Biochemist: What is the target?

Structural biologist: It is a phosphocarrier protein from Eggerthellaceae, and the sequence may cover just one domain. The binder is a nanobody of 120 residues.

Biochemist: And where is the site? These are the starting sequences.

Target: MFSEKVTLVNPQGFHMRPASLIVAEVGKHDATVTIVRDGNEIPGNSLMAMMAAGIKCGEEIEIRAEGPEEEAAGRAIVDFIASGMGD

Starting nanobody: DVQLVESGGGLVQAGGSLGLSCAASGTISSLNIMGWYRQAPGKQREMVATSLSGGFTDYADSAKGRFTISRDNAKNTVYLQMNSLKPEDTAVYYCNYLDLGAPPGEPDYWGQGTQVTVSS

Structure prediction before any mutation:
């Protein structure tokens, strides 16, 4: 299982565009991605759940990935978040 | 720029079915998200269903099990099949398009809306 913590650095945090891009990236991999925030698990393939969570700039979250491509999936998502999610 | 044209709205009895379509034209990106939103009188606009160009779909709890979003990428068209309709589904239904590769300041696009009315 891949597991790594990452902190959001973009001013708007999780909003529609970066959440949608995460869902798209997760769909490229044979792995289940989960975002963990304050002990709450958010499915990496659910735009609705990510938007409802309202994760903001400066928050630290954990990215978990499990499956045949868990390392590639987890690395891609962590790096995307760390880079500012295109913002 | 993108233009969205909705169709398929109308009046239907409770328990009935109705299909909506939304055709997008203009400069359509290969990586986009399209979706259906609705706004009932006196309420805020709410997300109903979304379809990512890569195939993922998601639904509001109120739509799960009754509504199905689908898309035809060759026609840049998204559909919403609504079954087991209830009077509380009465709203103006709007199509939305967002280019996921666009810069952060680029706006999303909205259709003009199509009225769905469910009589008891």
């Amino acid at each position: 299982m891949f597991s790594e913590k990452v902190t959001l650095v973009n001013p708007q945090g999780f909003h529609m565009r970066p959440a949608s891009l995460i869902v798209a990236e997760v769909g490229k991999h044979d792995a289940t991605v989960t975002i963990v925030r304050d002990g709450n698990e958010i499915p990496g393939n659910s735009l609705m759940a990510m938007m409802a969570a309202g994760i903001k700039c400066g928050e630290e979250i954990e990215i978990r990935a499990e499956g045949p491509e868990e390392e590639a999936a987890g690395r891609a998502i962590v790096d995307f978040i760390a880079s500012g999610m295109g913002d | 720029d993108v233009q969205l044209v909705e169709s398929g709205g109308g009046l239907v009895q409770a328990g009935g079915s109705l299909g909506l379509s939304c055709a997008a034209s203009g400069t359509i990106s290969s990586l986009n998200i399209m979706g259906w939103y609705r706004q009932a009188p006196g309420k805020q606009r709410e997300m109903v269903a979304t379809s990512l160009s890569g195939g993922f779909t998601d639904y509001a709890d109120s739509a799960k099990g009754r509504f199905t979003i689908s898309r035809d990428n060759a026609k840049n068209t998204v559909y919403l099949q609504m079954n087991s309709l209830k009077p509380e589904d009465t709203a103006v239904y709007y199509c939305n398009y967002l280019d996921l590769g666009a810069p952060p300041g680029e706006p999303d696009y909205w259709g003009q809306g199509t009225q769905v009315t469910v009589s008891s």

Structural biologist: The site is mostly helical. One stretch of the target supplies Met16, Arg17, Ser20, Leu21, Val23 and Ala24, another supplies Leu47 and Met48, and loops add Asn45, Ser46 and Asp87. Numbering is sequential along each chain and follows no antibody scheme. Every structure and every change in binding here is a prediction, not a measurement. Each variant is compared with the template, the best design up to that point.

Biochemist: What does T50I/D58S do in CDR2?

Structural biologist: The binder's Thr50 rests on target Leu47. Its Asp58 hydrogen-bonds to Ser46 and the backbone of Leu47 and Met48, and also lies against Met48. The pair is predicted to be strongly deleterious, and no reliable binding pose emerges. A carboxylate suits the exposed backbone NH groups at the start of a helix, and serine may be too short to replace it, but the two edits can't be separated.

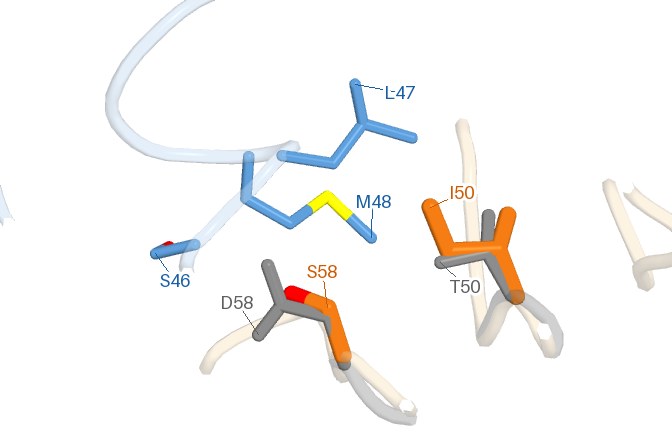
D58S and T50I are overlaid on the template's pose near Ser46, Leu47 and Met48, with old side chains in gray, new ones in orange and target residues in blue. Only one of the repeated predictions is pictured each time, with dashes for its possible hydrogen bonds; the description keeps to bonds found in a majority of the models.

Biochemist: How about replacing three leucines, with L52Y/L98F/L100K?

Structural biologist: Leu52 in CDR2 covers the target's Val23 and Ala24. In CDR3, Leu98 meets Met16 and Arg17, while Leu100 meets Arg17, Ser20 and Leu21. Computed binding drops sharply, leaving no trustworthy pose to inspect. The rings may crowd the helix, and lysine would bring a positive charge near Arg17. Any of these could contribute.

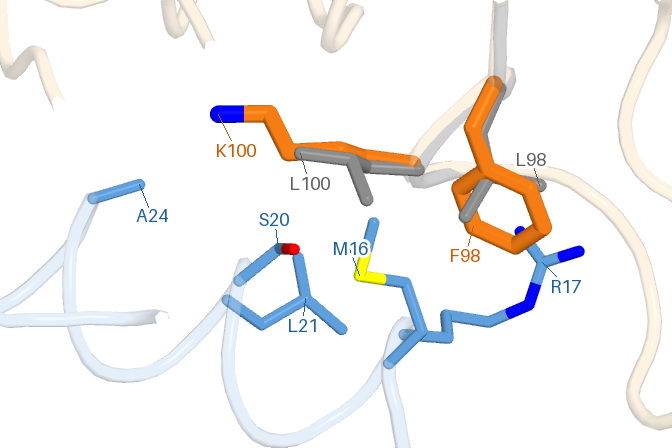
L100K and L98F are superimposed on the template's pose beside target Met16, Arg17, Ser20, Leu21 and Ala24.

Biochemist: And Y59L/D99N?

Structural biologist: Tyr59 in CDR2 only grazes target Met48, and Asp99 in CDR3 hydrogen-bonds to Arg17 through its own backbone. The modelled interaction gets stronger, so this becomes the template. Leu59 still just brushes Met48 and Asn99 keeps the backbone bond. The contacts don't explain the gain or say which edit provides it.

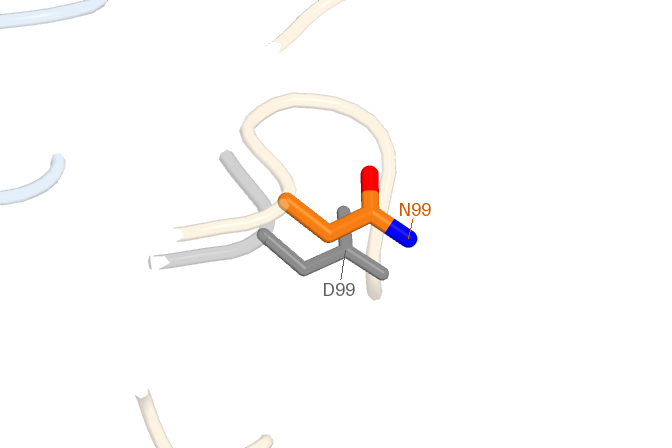
D99N is shown, with no target residue close enough to be drawn.

Biochemist: What happens with F56I?

Structural biologist: In the template, Phe56 of CDR2 spreads across the target's Val23, Val26, Gly27 and Asn45. The variant outperforms it in silico, and the edit is carried forward. Ile56 touches only Val23. Perhaps a compact aliphatic group fits this edge more comfortably than a ring, though the contacts alone would not suggest an improvement.

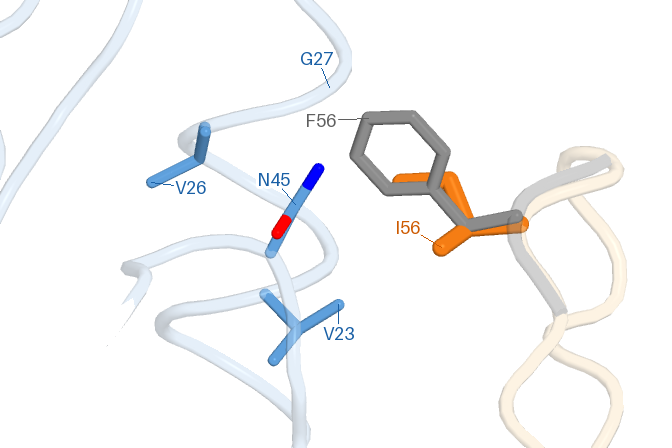
F56I appears with target Val23, Val26, Gly27 and Asn45.

Biochemist: What about I33L in CDR1?

Structural biologist: Ile33 sits against target Ser20. The edit is predicted to be beneficial and joins the template. Leu33 contacts Met16 and Leu47 instead, so the likely advantage is that a nonpolar side chain now has nonpolar partners in place of a small polar one.

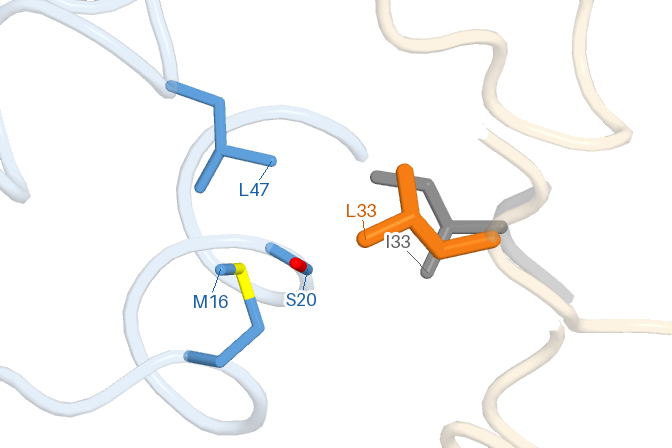
I33L is drawn among target Met16, Ser20 and Leu47.

Biochemist: How does T50P/L59Q fare?

Structural biologist: Thr50 leans on target Leu47, and Leu59 makes only glancing contact with Met48. The modelled interaction gets much weaker. Pro50 touches Leu47 and Met48, and Gln59 stays marginal. The binder's Ala102 gains a backbone bond to Arg17, but Asp58 loses its bond to the Leu47 backbone. Proline might distort the strand and shift Asp58, although a role for Gln59 can't be excluded.

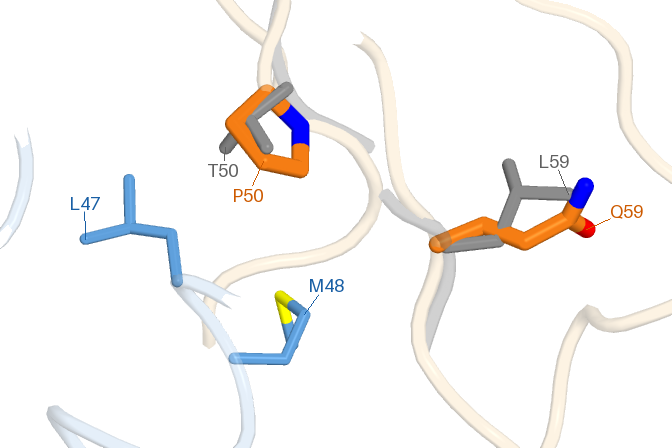
T50P and L59Q are shown with target Leu47 and Met48.

Biochemist: And the combination T50I/L52I/L100N?

Structural biologist: Thr50 contacts target Leu47, Leu52 contacts Val23 and Ala24, and Leu100 contacts Arg17, Ser20 and Leu21. This variant underperforms badly in silico, and its placement is too uncertain to give contacts. Isoleucine changes the shape at both CDR2 positions and asparagine removes nonpolar surface from CDR3, so several fits may be spoiled together.

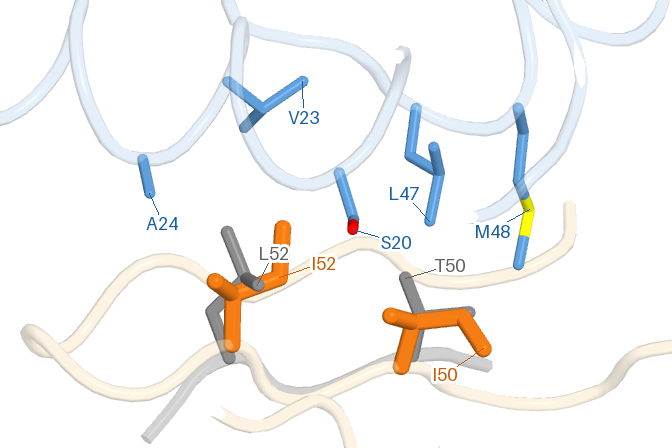
L52I and T50I are shown near target Ser20, Val23, Ala24, Leu47 and Met48.

Biochemist: What does A102G change?

Structural biologist: In the template, Ala102 of CDR3 hardly reaches target Arg17. The edit is predicted to be neutral and is not kept. The backbones of Gly102 and Leu100 now bond to Arg17, while that of Glu106 lets go. The loop appears to trade one way of holding the arginine for another.

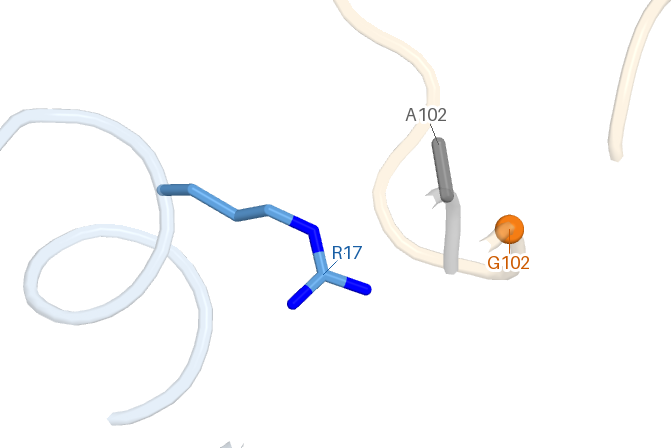
A102G is seen next to target Arg17.

Biochemist: What comes of T50S/L98I?

Structural biologist: Thr50 lies on target Leu47, and Leu98 on Met16 and Arg17. Computed binding goes down. Ser50 only skims Leu47 and Met48, and Ile98 keeps Met16 but loses Arg17. The binder's Leu100 and Ala102 gain backbone bonds to Arg17 as Glu106 loses its own. Looser packing is a plausible cause, at either edited position or both.

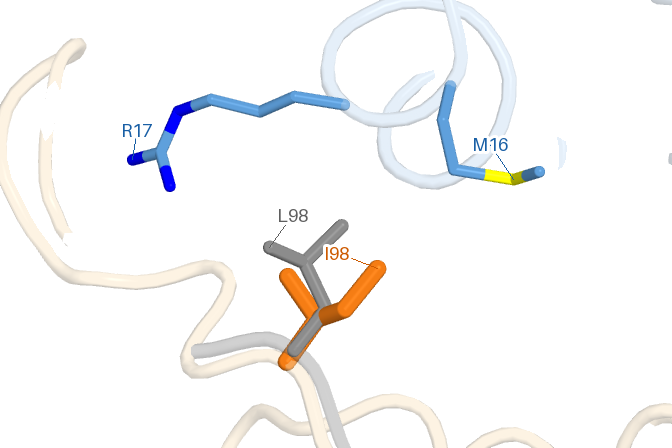
L98I is shown with target Met16 and Arg17.

Biochemist: How about S30R/G54T/G101L, one edit in each CDR?

Structural biologist: Ser30, Gly54 and Gly101 make no lasting contact with the target. Computed binding goes up, and all three edits enter the template. The new residues make no lasting contact either, so the interface offers no explanation. Replacing glycines could stiffen the loops, but that is conjecture, and no single edit can take the credit.

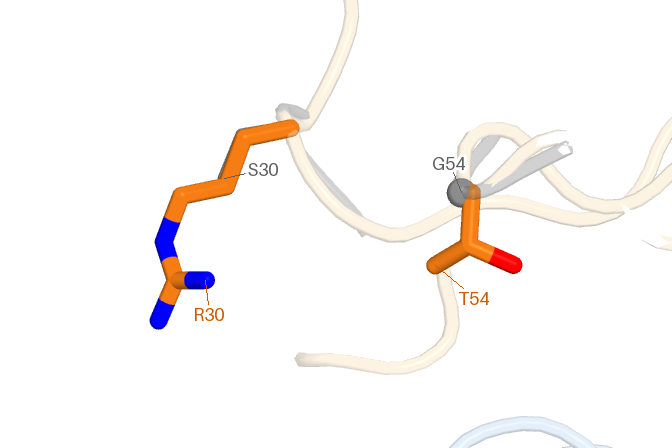
S30R and G54T are shown, with no target residue near enough to be drawn.

Biochemist: And E106W in CDR3?

Structural biologist: Glu106 bonds to target Arg17 through its backbone. Predicted binding is essentially unchanged, so the template stays. Trp106 has no persistent target contact, which suggests that this particular bond is dispensable and that the ring finds nothing to rest on.

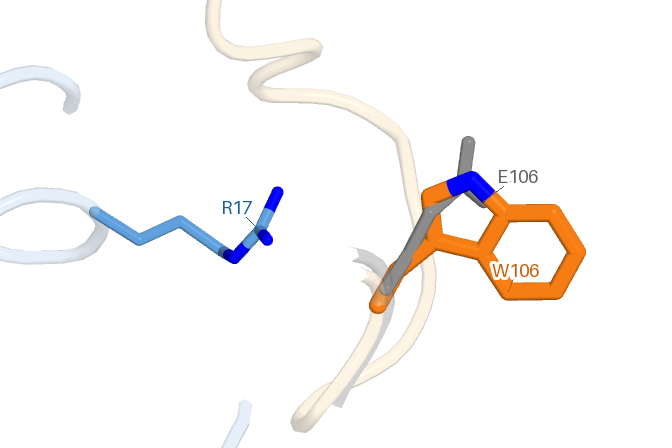
E106W is drawn with target Arg17.

Biochemist: What does L100Q do?

Structural biologist: Leu100 nestles against the target's Arg17, Ser20 and Leu21. The edit is predicted to be deleterious. Gln100 hydrogen-bonds to the side chain and backbone of Ser20 and still touches Ser20 and Leu21, but no longer lies against Arg17. The new bonds probably fail to repay the lost packing and the cost of taking an amide out of water.

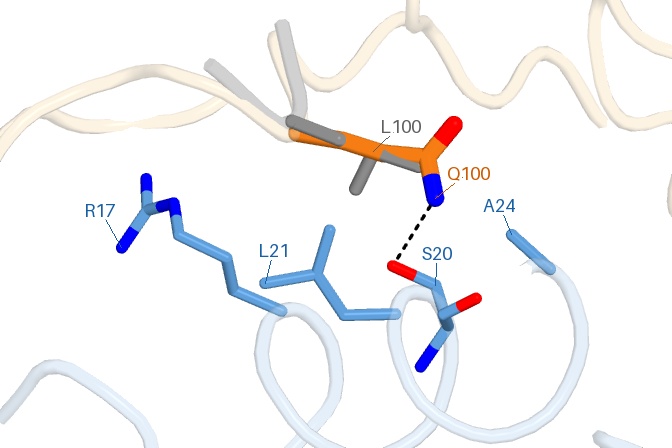
L100Q appears beside target Arg17, Ser20, Leu21 and Ala24.

Biochemist: And L52F/L100I, which keeps both positions hydrophobic?

Structural biologist: Leu52 covers target Val23 and Ala24, and Leu100 spans Arg17, Ser20 and Leu21. The variant falls far behind the template in silico. Phe52 contacts Ser20, Val23 and Leu47, while Ile100 keeps only Ser20 and Leu21. The binder's Leu31 picks up Ala24, but Leu33 loses Met16 and Leu98 loses both Met16 and Arg17. The altered shapes seem to shift the binder, so hydrophobicity alone is probably not enough.

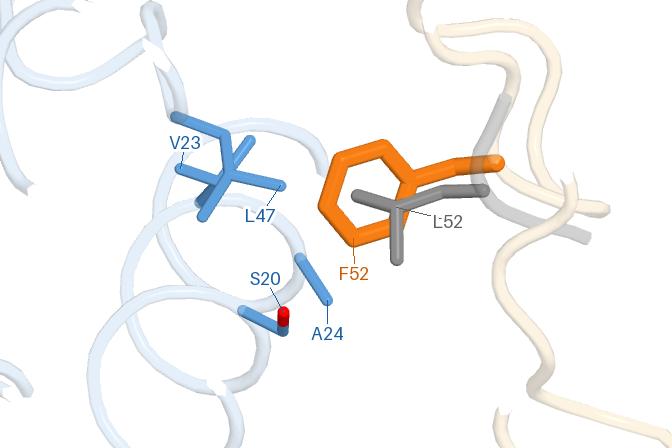
L52F is shown among target Ser20, Val23, Ala24 and Leu47.

Biochemist: What about D58Q/L98F/L100G?

Structural biologist: Asp58 bonds to target Ser46 and the backbone of Leu47 and Met48. Leu98 rests on Met16 and Arg17, and Leu100 on Arg17, Ser20 and Leu21. The modelled interaction is far weaker, with no dependable pose. Glutamine is longer than aspartate and uncharged, phenylalanine adds bulk, and glycine removes a side chain, so both the CDR2 and CDR3 contacts may suffer.

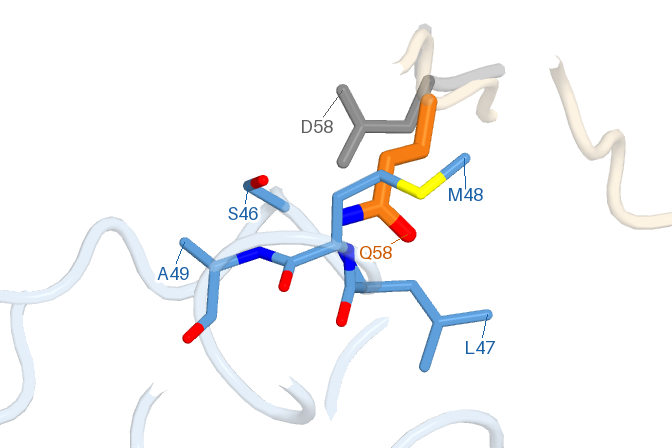
D58Q is placed on the template's pose by target Ser46, Leu47, Met48 and Ala49.

Biochemist: How does L33V compare?

Structural biologist: Leu33 touches the target's Met16 and Leu47. Computed binding holds about level, and leucine stays. Val33 keeps Met16 without reaching Leu47. That hints that Met16, which the original isoleucine missed, is the more useful partner for this position.

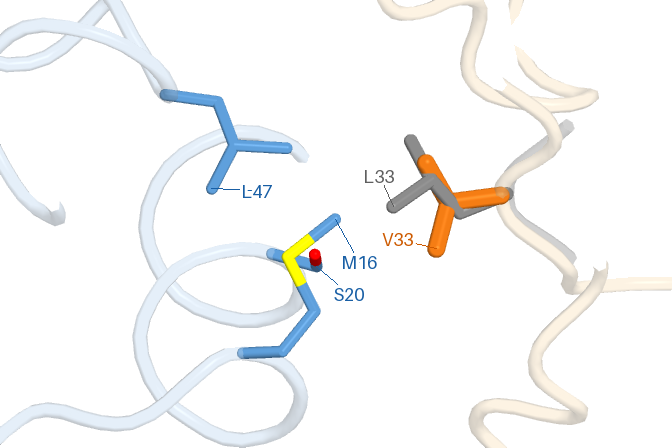
L33V is drawn with target Met16, Ser20 and Leu47.

Biochemist: And D58S/L100D?

Structural biologist: Asp58 holds target Ser46 and the backbone of Leu47 and Met48, while Leu100 lies across Arg17, Ser20 and Leu21. The predicted effect is severely deleterious, and the complex has no credible arrangement. Aspartate near Arg17 might look attractive, but it puts a charge where leucine supplies nonpolar packing. Losing the carboxylate at 58 could matter as much.

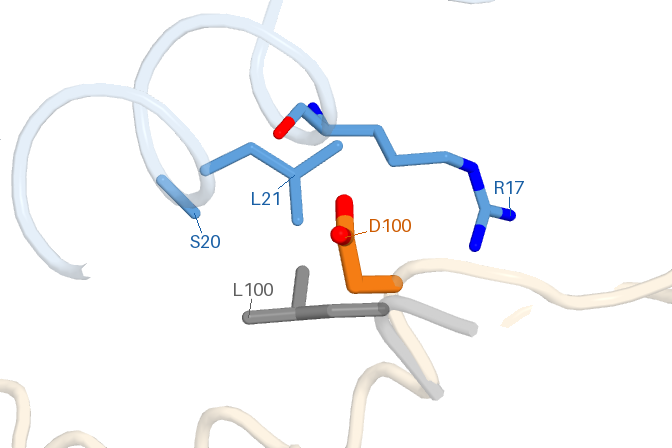
L100D is overlaid on the template's pose near target Arg17, Ser20 and Leu21.

Biochemist: What does L98F do by itself?

Structural biologist: Leu98 sits against the target's Met16 and Arg17. The variant underperforms in silico. Phe98 retains Arg17 but loses Met16. The binder's Ala102 gains a backbone bond to Arg17 and Pro104 moves against it, while Asn99 and Glu106 lose their backbone bonds and Leu100 loses its packing there. The ring probably fits poorly and rearranges the loop around the arginine.

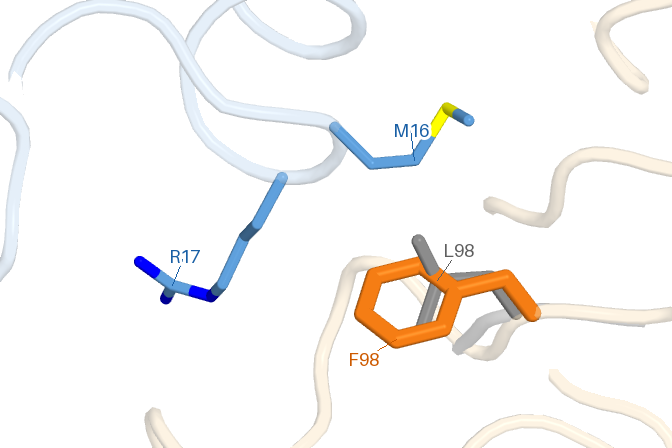
L98F appears with target Met16 and Arg17.

Biochemist: Which design is best overall?

Structural biologist: It is the template carrying S30R/I33L/G54T/F56I/Y59L/D99N/G101L. Its predicted binding is far stronger than that of the starting design, and its interface is modelled with confidence.

Final nanobody: DVQLVESGGGLVQAGGSLGLSCAASGTISRLNLMGWYRQAPGKQREMVATSLSTGITDLADSAKGRFTISRDNAKNTVYLQMNSLKPEDTAVYYCNYLNLLAPPGEPDYWGQGTQVTVSS

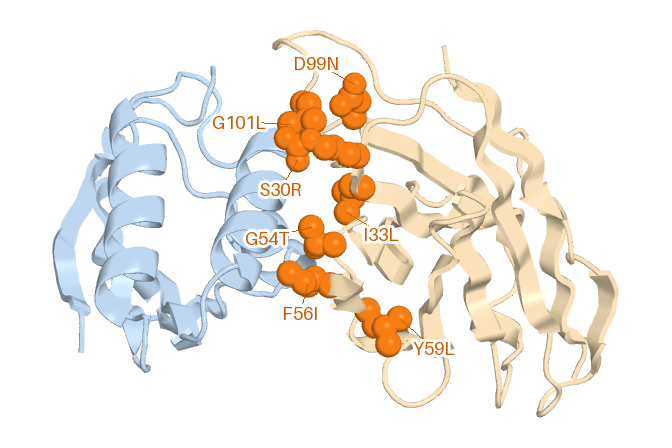
The whole final complex shows the target in pale blue and the binder in pale orange, with side chains that differ from the start as orange spheres.

Biochemist: So what does this target want from a binder?

Structural biologist: The predictions favor aliphatic side chains of the right shape along its helices. That means binder Leu98 on Met16 and Arg17, Leu100 on Arg17, Ser20 and Leu21, and Leu52 on Val23 and Ala24. Isoleucine is preferred to phenylalanine at 56, and leucine or valine at 33 reaches Met16. The binder's framework Met47 adds contact with Met16, Met48 and Met51, and Pro104 meets Asp87, though neither is varied.

They also favor keeping binder Asp58 against Ser46 and the backbone of Leu47 and Met48, with Thr50 on Leu47. Positions 50, 52 and 58 change only alongside other edits, so their individual importance is less certain. CDR3 holds Arg17 with backbone bonds, including one from Asn99, and positions 102 and 106 tolerate the edits tried.

The clearest things to avoid, by these predictions, are a ring at 98 and a polar replacement for Leu100, even one that adds hydrogen bonds. Every variant that alters Thr50, Leu52 or Asp58 also loses computed binding.